The starting design was a 121-residue nanobody modeled against LolD, the ATP-binding protein of the bacterial lipoprotein-releasing system.

Target sequence: MSDPHDHTDAPVLRGERLSKLYPDGEVAALRGVSLQVAAGESVAVVGPSGCGKTTLLHLLGGLDRPTEGEVFFRGTPLAKLDGDQYRAREIGFVFQSFHLLTTLSAVENIQIPMFETPWTPRERASRAEELIKQVGMAHRRNHRPTRLSVGERQRIAIARALANEPSVLLADEPTGNLDSRNQDEILRLLEDLRRSRGLTLVTVTHSAEVAAAAGRVVRMRDGLVVET

Starting nanobody: QVQLVESGGGLVQAGGSLRLSCAASGFTFDISYMRWYRQAPGKEREWVAAIGPISGSTYYADSVKGRFTISRDNAKNTVYLQMNSLKPEDTAVYYCNVKARGSNGLTEYYWGQGTQVTVSA

Computed backbone of the complex, before any changes:
Amino acid sequence: MSDPHDHTDAPVLRGERLSKLYPDGEVAALRGVSLQVAAGESVAVVGPSGCGKTTLLHLLGGLDRPTEGEVFFRGTPLAKLDGDQYRAREIGFVFQSFHLLTTLSAVENIQIPMFETPWTPRERASRAEELIKQVGMAHRRNHRPTRLSVGERQRIAIARALANEPSVLLADEPTGNLDSRNQDEILRLLEDLRRSRGLTLVTVTHSAEVAAAAGRVVRMRDGLVVET
Amino acid sequence: QVQLVESGGGLVQAGGSLRLSCAASGFTFDISYMRWYRQAPGKEREWVAAIGPISGSTYYADSVKGRFTISRDNAKNTVYLQMNSLKPEDTAVYYCNVKARGSNGLTEYYWGQGTQVTVSA
Repeated sequence: MSDPHDHTDAPVLRGERLSKLYPDGEVAALRGVSLQVAAGESVAVVGPSGCGKTTLLHLLGGLDRPTEGEVFFRGTPLAKLDGDQYRAREIGFVFQSFHLLTTLSAVENIQIPMFETPWTPRERASRAEELIKQVGMAHRRNHRPTRLSVGERQRIAIARALANEPSVLLADEPTGNLDSRNQDEILRLLEDLRRSRGLTLVTVTHSAEVAAAAGRVVRMRDGLVVET
Repeated sequence: QVQLVESGGGLVQAGGSLRLSCAASGFTFDISYMRWYRQAPGKEREWVAAIGPISGSTYYADSVKGRFTISRDNAKNTVYLQMNSLKPEDTAVYYCNVKARGSNGLTEYYWGQGTQVTVSA
């Protein structure tokens, strides 16, 4: 019996022979990387610093364009989609640095991506209440980031990444600033959200322990996918 | 075409119960995150409850927790909202909602027409 999260006709994301050259210094960040990510899948992209994993994540999320190759979302090339709408509607980003606005409360930080939607203030607030409960932070809703622990800040950042109900959560070293206990809690949270919301999760990391928590591991070195 | 059709609303006395249904079509129901919203007269629409894919996790707004139960029947492509211990402040049009693939290759929010619930004192 197939896993319902794995039975879609097309992958939610597909990279096809992705290359990325940065003109300054002739740096080849990616040298023909291909991968597919199924709906509901948890994939970790692992490799040493400078291997191209962050560049790959940015291409999948539409933050940057490949030099050659193409990214497909549900079978449609990103080049044929409205890039702002793709990022706003389909992609949630989680970063190692939380990027929370220190002048805003936890619930206000969660609402920031919603300002690009036609939702009313009450609808945004209702959405934020749903999300803050799902990440276990309802008791901190009115705290500003300076009153939150690093683990609590990452929980709020995860809730913010889910604000517009993305199809895919792209996580760049989501536990890189955390001790081992907080790392375990955040990885568990991400897996719980993947299951309970039907999300697709792509994590880039240098940590084998973080990668082991994913359902599939893709290894990278020197801008290439190496044998898994 | 994504379609959501709510039913089961009506007039009920305070303390009573109603069961709302949302029949869904035009998208892959089993893997969808489904929600109920409501809109009281003169107010903006607000979230009530949500249910994850398959037989997934349920979530509730504080105002309805313990009184309302969301459920799904994947064989019938239907989401339910069992509403018990109803109060006059539960009076609203109730909408079901899903984010599903639209015509532009991206996902969009879809709403049903709503079903009226009126709770008399």

All structures and binding effects here were computed, and none was tested by experiment. Numbering runs sequentially along each chain, without an antibody scheme.

The nanobody lay against LolD with both its loops and its framework. CDR3 reached the target's R89, E90 and E165, with its L106 resting among target residues F73, L81 and Y86. CDR1 and CDR2 covered the area around target E130 and R197. Framework residues R45, E46 and D62 formed salt bridges with the target's E123, R122 and K133, respectively. Each trial edited the best design so far, called the baseline, and was compared with it.

Trial 1 changed T to D at position 107 in CDR3, where threonine hydrogen-bonded to target E90 through both backbone and side chain. The predicted effect was strongly negative, and the variant could not be placed reliably. A likely reason is that aspartate brought a negative charge up against the glutamate.

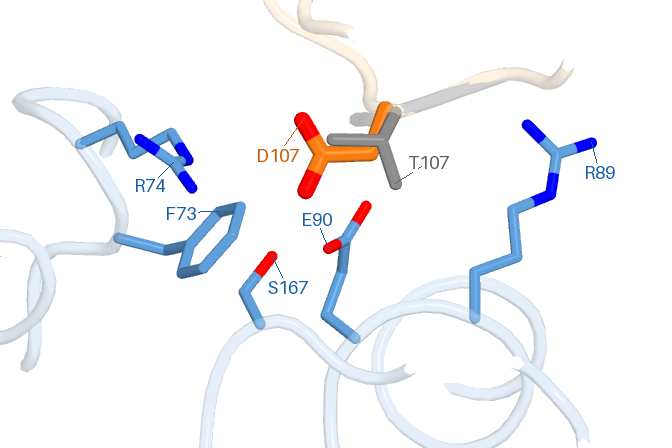
T (gray) to D (orange) at position 107, overlaid on the baseline pose, with target R74, R89 and E90 in blue. Throughout, dashed lines are the polar contacts of just the one model drawn; a bond that most other predictions lack is treated as absent in the text.

Trial 2 changed Y to N at position 109. This CDR3 tyrosine lay against target W119 and E165 and hydrogen-bonded to the latter. Predicted affinity decreased sharply, leaving no trustworthy pose. Short, neutral asparagine may have been unable to replace those contacts.

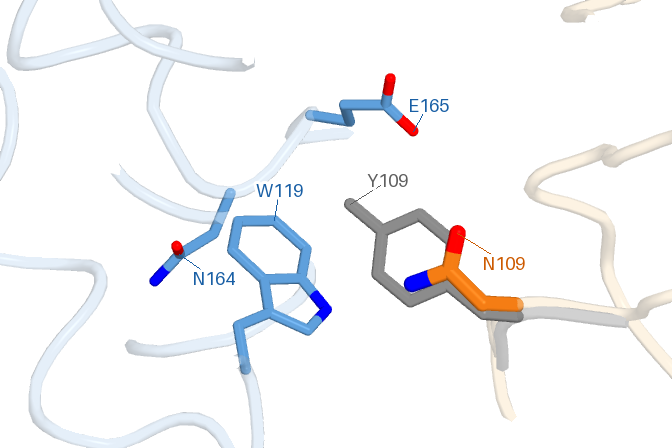
Y to N at position 109, overlaid on the baseline pose, with target W119, N164 and E165.

In trial 3, the edit was G to Q at position 105, a CDR3 residue that only grazed target F73. It was predicted to be harmless but no help. Glutamine hydrogen-bonded to target T76 and, through its backbone, to R74. New polar contacts may only repay the cost of shedding water.

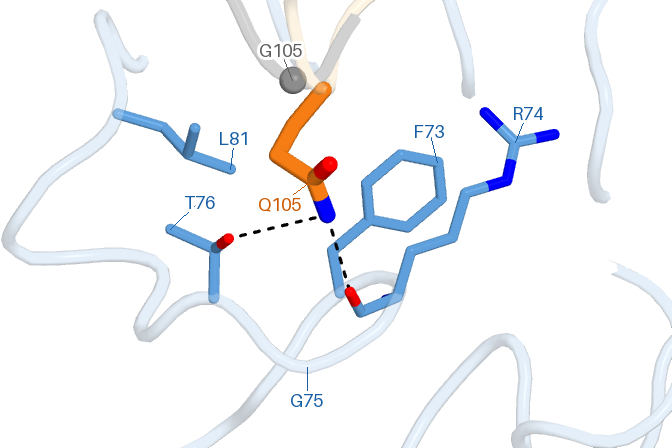
G to Q at position 105, with target F73, R74 and T76.

Trial 4 changed R to S at position 101 in CDR3, where arginine leaned on target R74. Predicted affinity stayed about level, and the baseline stood. Serine hardly reached R74, suggesting that the contact between two positive side chains had been worth little.

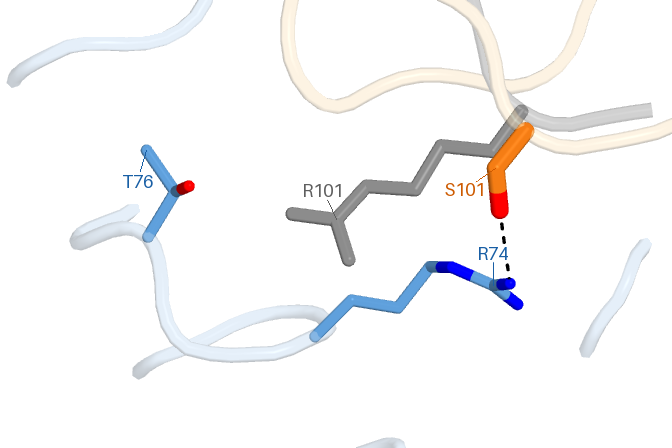
R to S at position 101, with target R74 and T76.

Trial 5 paired I to H at position 54 in CDR2 with K to R at position 99 in CDR3. The isoleucine brushed target P4 and H5, while the lysine hydrogen-bonded to the target backbone at R89, N164 and E165. The variant was a poorer predicted binder. Histidine found no lasting contact. Arginine kept the backbone bonds and added a salt bridge to target E90, but binder Y60 lost its backbone bond to target K133. The pair may have shifted the fit, though neither edit can be blamed alone.

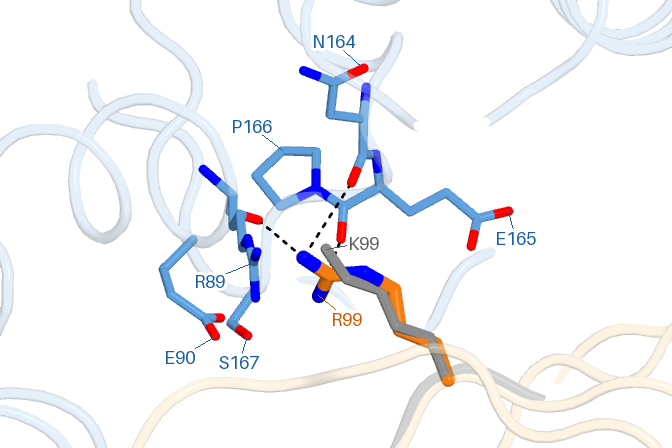
K to R at position 99, with target R89, E90, N164 and E165.

Trial 6 combined I to A at position 54 with R to P at position 101, replacing the residues beside target P4 and H5 and target R74, respectively. The predicted effect was positive, and both edits entered the baseline. Alanine lightly touched target R195, and proline skimmed R74. Binder S57 settled against target S196, while binder E108 lost a salt bridge to target R89. Perhaps alanine let CDR2 sit closer or proline steadied CDR3, but their contributions were not separated.

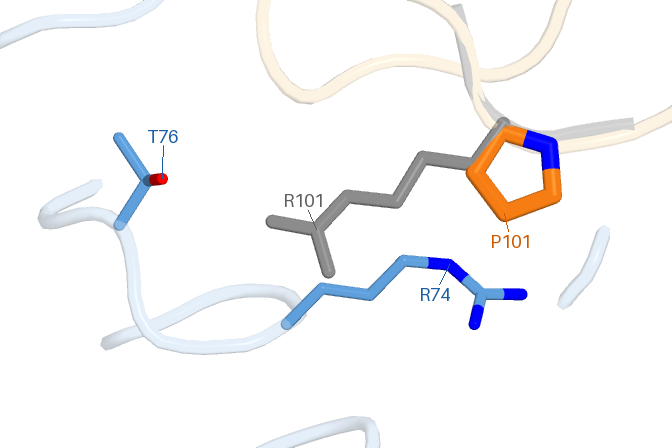
R to P at position 101, with target R74 and T76.

Trial 7 changed P to H at position 53, where CDR2 rested on target R197 and G198. The predicted effect was neutral, so proline stayed. Histidine contacted target R195, S196 and G198, with hydrogen bonds to the backbone of the first two, and binder E108 regained its salt bridge. The contacts do not explain why nothing improved.

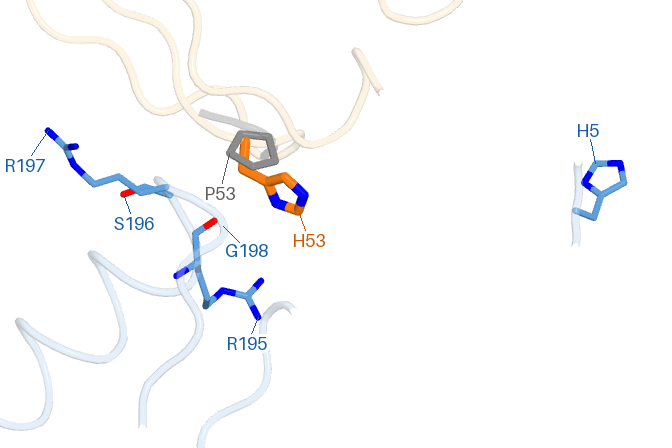
P to H at position 53, with target R195, S196, R197 and G198.

Trial 8 tried T to I at position 107, replacing the threonine bonded to target E90. This was predicted to be very harmful, and no dependable pose emerged. Isoleucine lacks the hydroxyl and adds greasy bulk, probably a poor match for this polar spot.

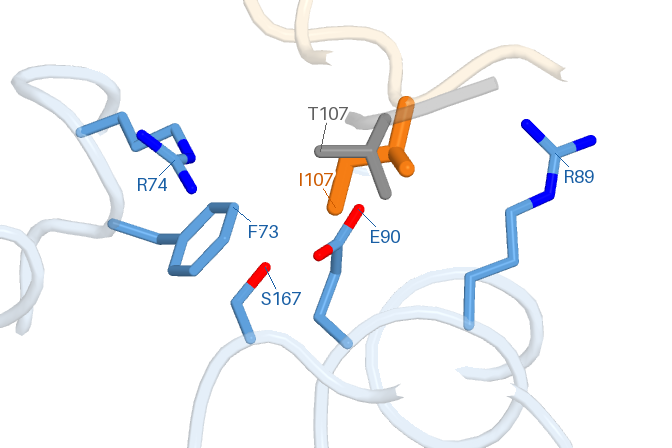
T to I at position 107, overlaid on the baseline pose, with target R74, R89 and E90.

Trial 9 edited the same partner of target E90, with T to S at position 107. Predicted affinity increased, and serine joined the baseline. It kept both kinds of hydrogen bond to E90 and gained a bond to target R74, against which binder P101 now packed. Dropping the methyl group plausibly gave the hydroxyl room to reach both partners.

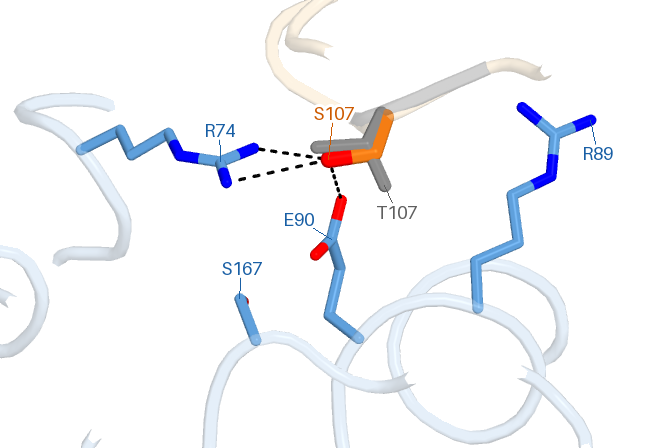
T to S at position 107, with target R74, R89 and E90.

In trial 10, the edit was S to P at position 57, the CDR2 residue lying against target S196. The result was a poorer predicted binder. Proline still touched S196, but binder A54 lost its packing against target R195. The constrained backbone may have bent the loop unfavorably.

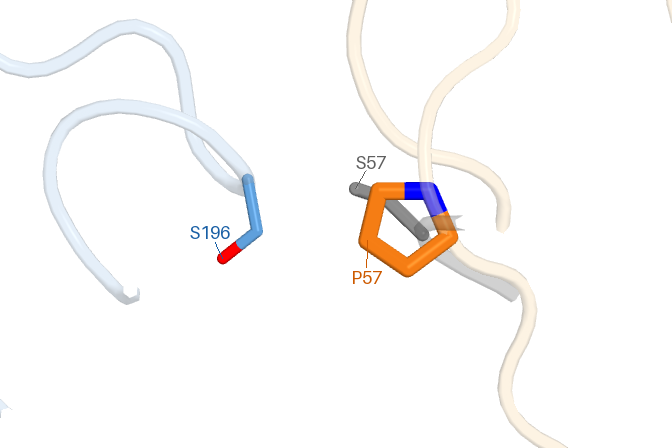
S to P at position 57, with target S196.

Trial 11 joined Y to P at position 33 with K to R at position 99. The CDR1 tyrosine hydrogen-bonded to target E130, Q134 and R197, and the lysine held the target backbone at R89, N164 and E165. Predicted affinity decreased. Proline kept only packing against R197, while arginine gained a salt bridge to target E90 and lost the N164 bond. Binder A54 also slipped off target R195. Losing the tyrosine's bonds is a plausible cause, although the arginine was present in trial 5 too and was never tried alone.

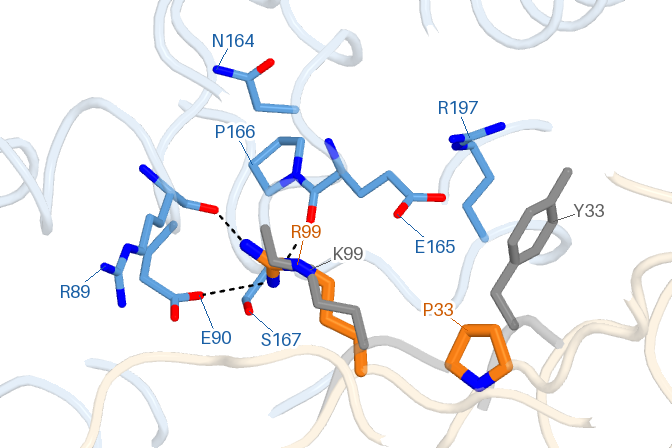
Y to P at position 33 and K to R at position 99, with target E90, N164, E165 and R197.

Trial 12 changed S to Q at position 107, where serine linked target R74 and E90. The variant was a far poorer predicted binder. Glutamine still bonded to E90 but no longer to R74. Alongside the other substitutions here, this suggested a site suited to a small side chain with a hydroxyl.

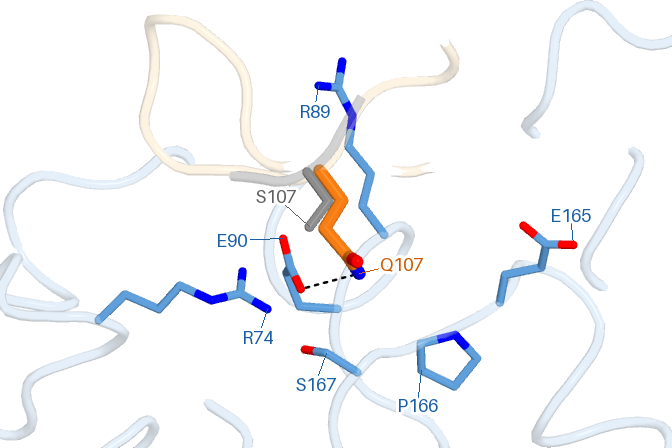
S to Q at position 107, with target R74, E90 and S167.

Trial 13 combined R to E at position 35 with A to T at position 54. The CDR1 arginine formed salt bridges with target E130 and E165, though target R127 and R197 were also close, and the alanine rested on target R195. The predicted effect was strongly negative, with no reliable placement of the binder. Reversing the charge beside two glutamates was the likelier cause, but threonine may have contributed.

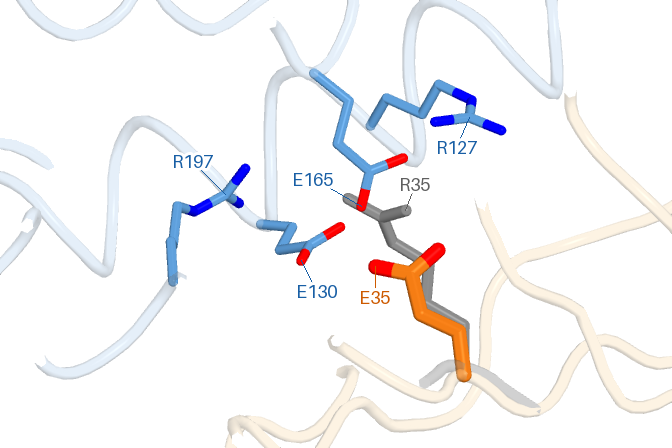
R to E at position 35, overlaid on the baseline pose, with target R127, E130, E165 and R197.

Trial 14 changed Y to E at position 109. By now the tyrosine lay against target W119, R127 and E165, hydrogen-bonding to E165 and the N164 backbone. Predicted affinity was essentially unchanged, and tyrosine stayed. Glutamate hydrogen-bonded to W119 and formed a salt bridge with R127. These apparently made up for the lost ring and the like charge of nearby E165, as neutral asparagine had not on an earlier baseline.

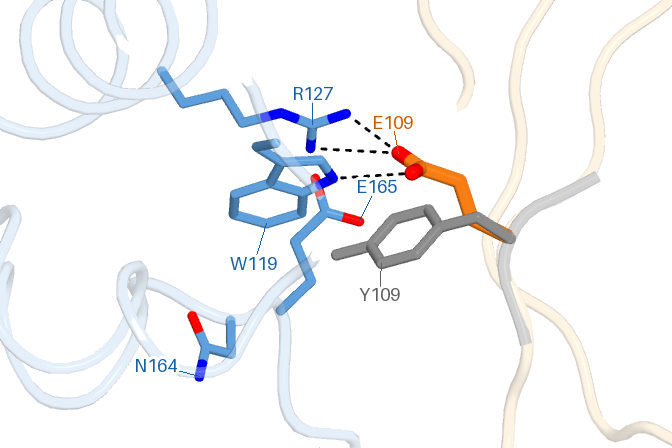
Y to E at position 109, with target W119, R127 and E165.

Trial 15 replaced that same ring beside target W119, R127 and E165, with Y to P at position 109. The edit was predicted to be harmful. Proline made no persistent contact with the target, so it probably offered nothing in exchange for the tyrosine's interactions.

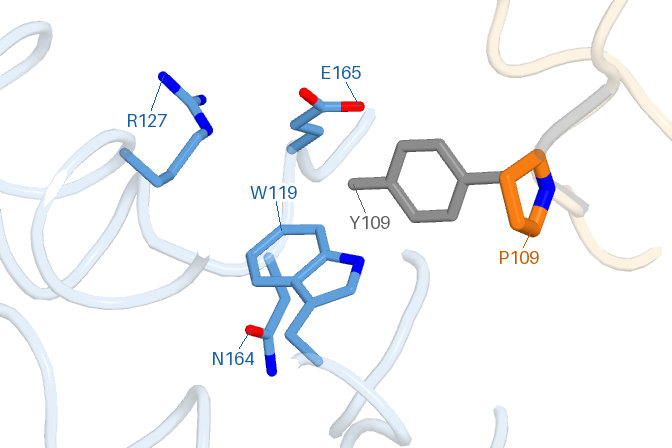
Y to P at position 109, with target W119, R127 and E165.

Trial 16 changed I to S at position 31 in CDR1, which in this baseline only brushed target G198. The edit was predicted to be helpful and was kept. Serine touched G198 just as lightly, so the contacts do not explain the gain. A polar side chain may simply have suited the edge of the interface.

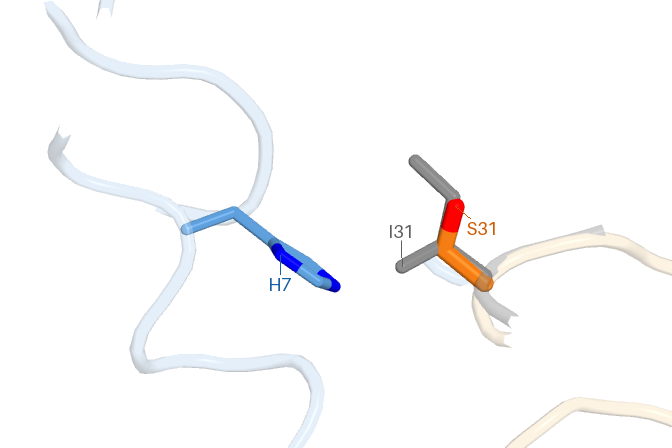
I to S at position 31, with target H7.

The best design overall carried I to S at position 31, I to A at position 54, R to P at position 101 and T to S at position 107. It was a far better predicted binder than the start, with a confidently modeled interface.

Final nanobody: QVQLVESGGGLVQAGGSLRLSCAASGFTFDSSYMRWYRQAPGKEREWVAAIGPASGSTYYADSVKGRFTISRDNAKNTVYLQMNSLKPEDTAVYYCNVKAPGSNGLSEYYWGQGTQVTVSA

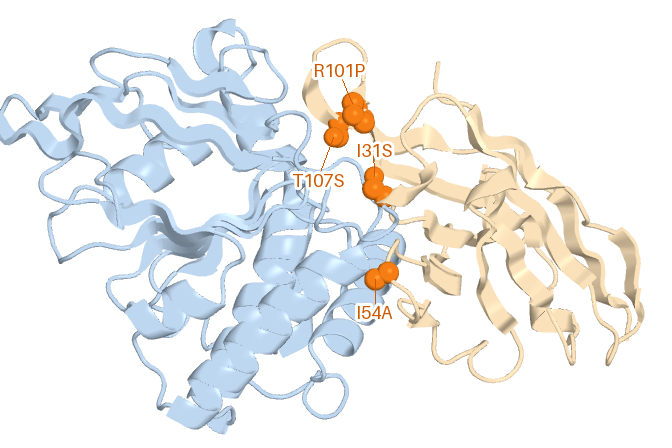
The final complex, with the target in pale blue, the binder in pale orange and the changed side chains as orange spheres.

For this face of LolD, the predictions favor a small hydroxyl side chain at binder position 107, preferably serine, to link target R74 and E90. Position 109 appears to need a side chain that engages target W119 and R127, as tyrosine and glutamate did. The models also support keeping the binder's positive R35, hydrogen-bonding Y33 and backbone-binding K99, although these were only edited in pairs. Hydrophobic L106 and the framework salt bridges persisted in the final interface but were never varied. Around this core, the predictions favor serine at 31, and alanine at 54 together with proline at 101. They argue against acidic or bulkier residues at 107, asparagine or proline at 109, proline at 57 and, less certainly, a negative charge at 35.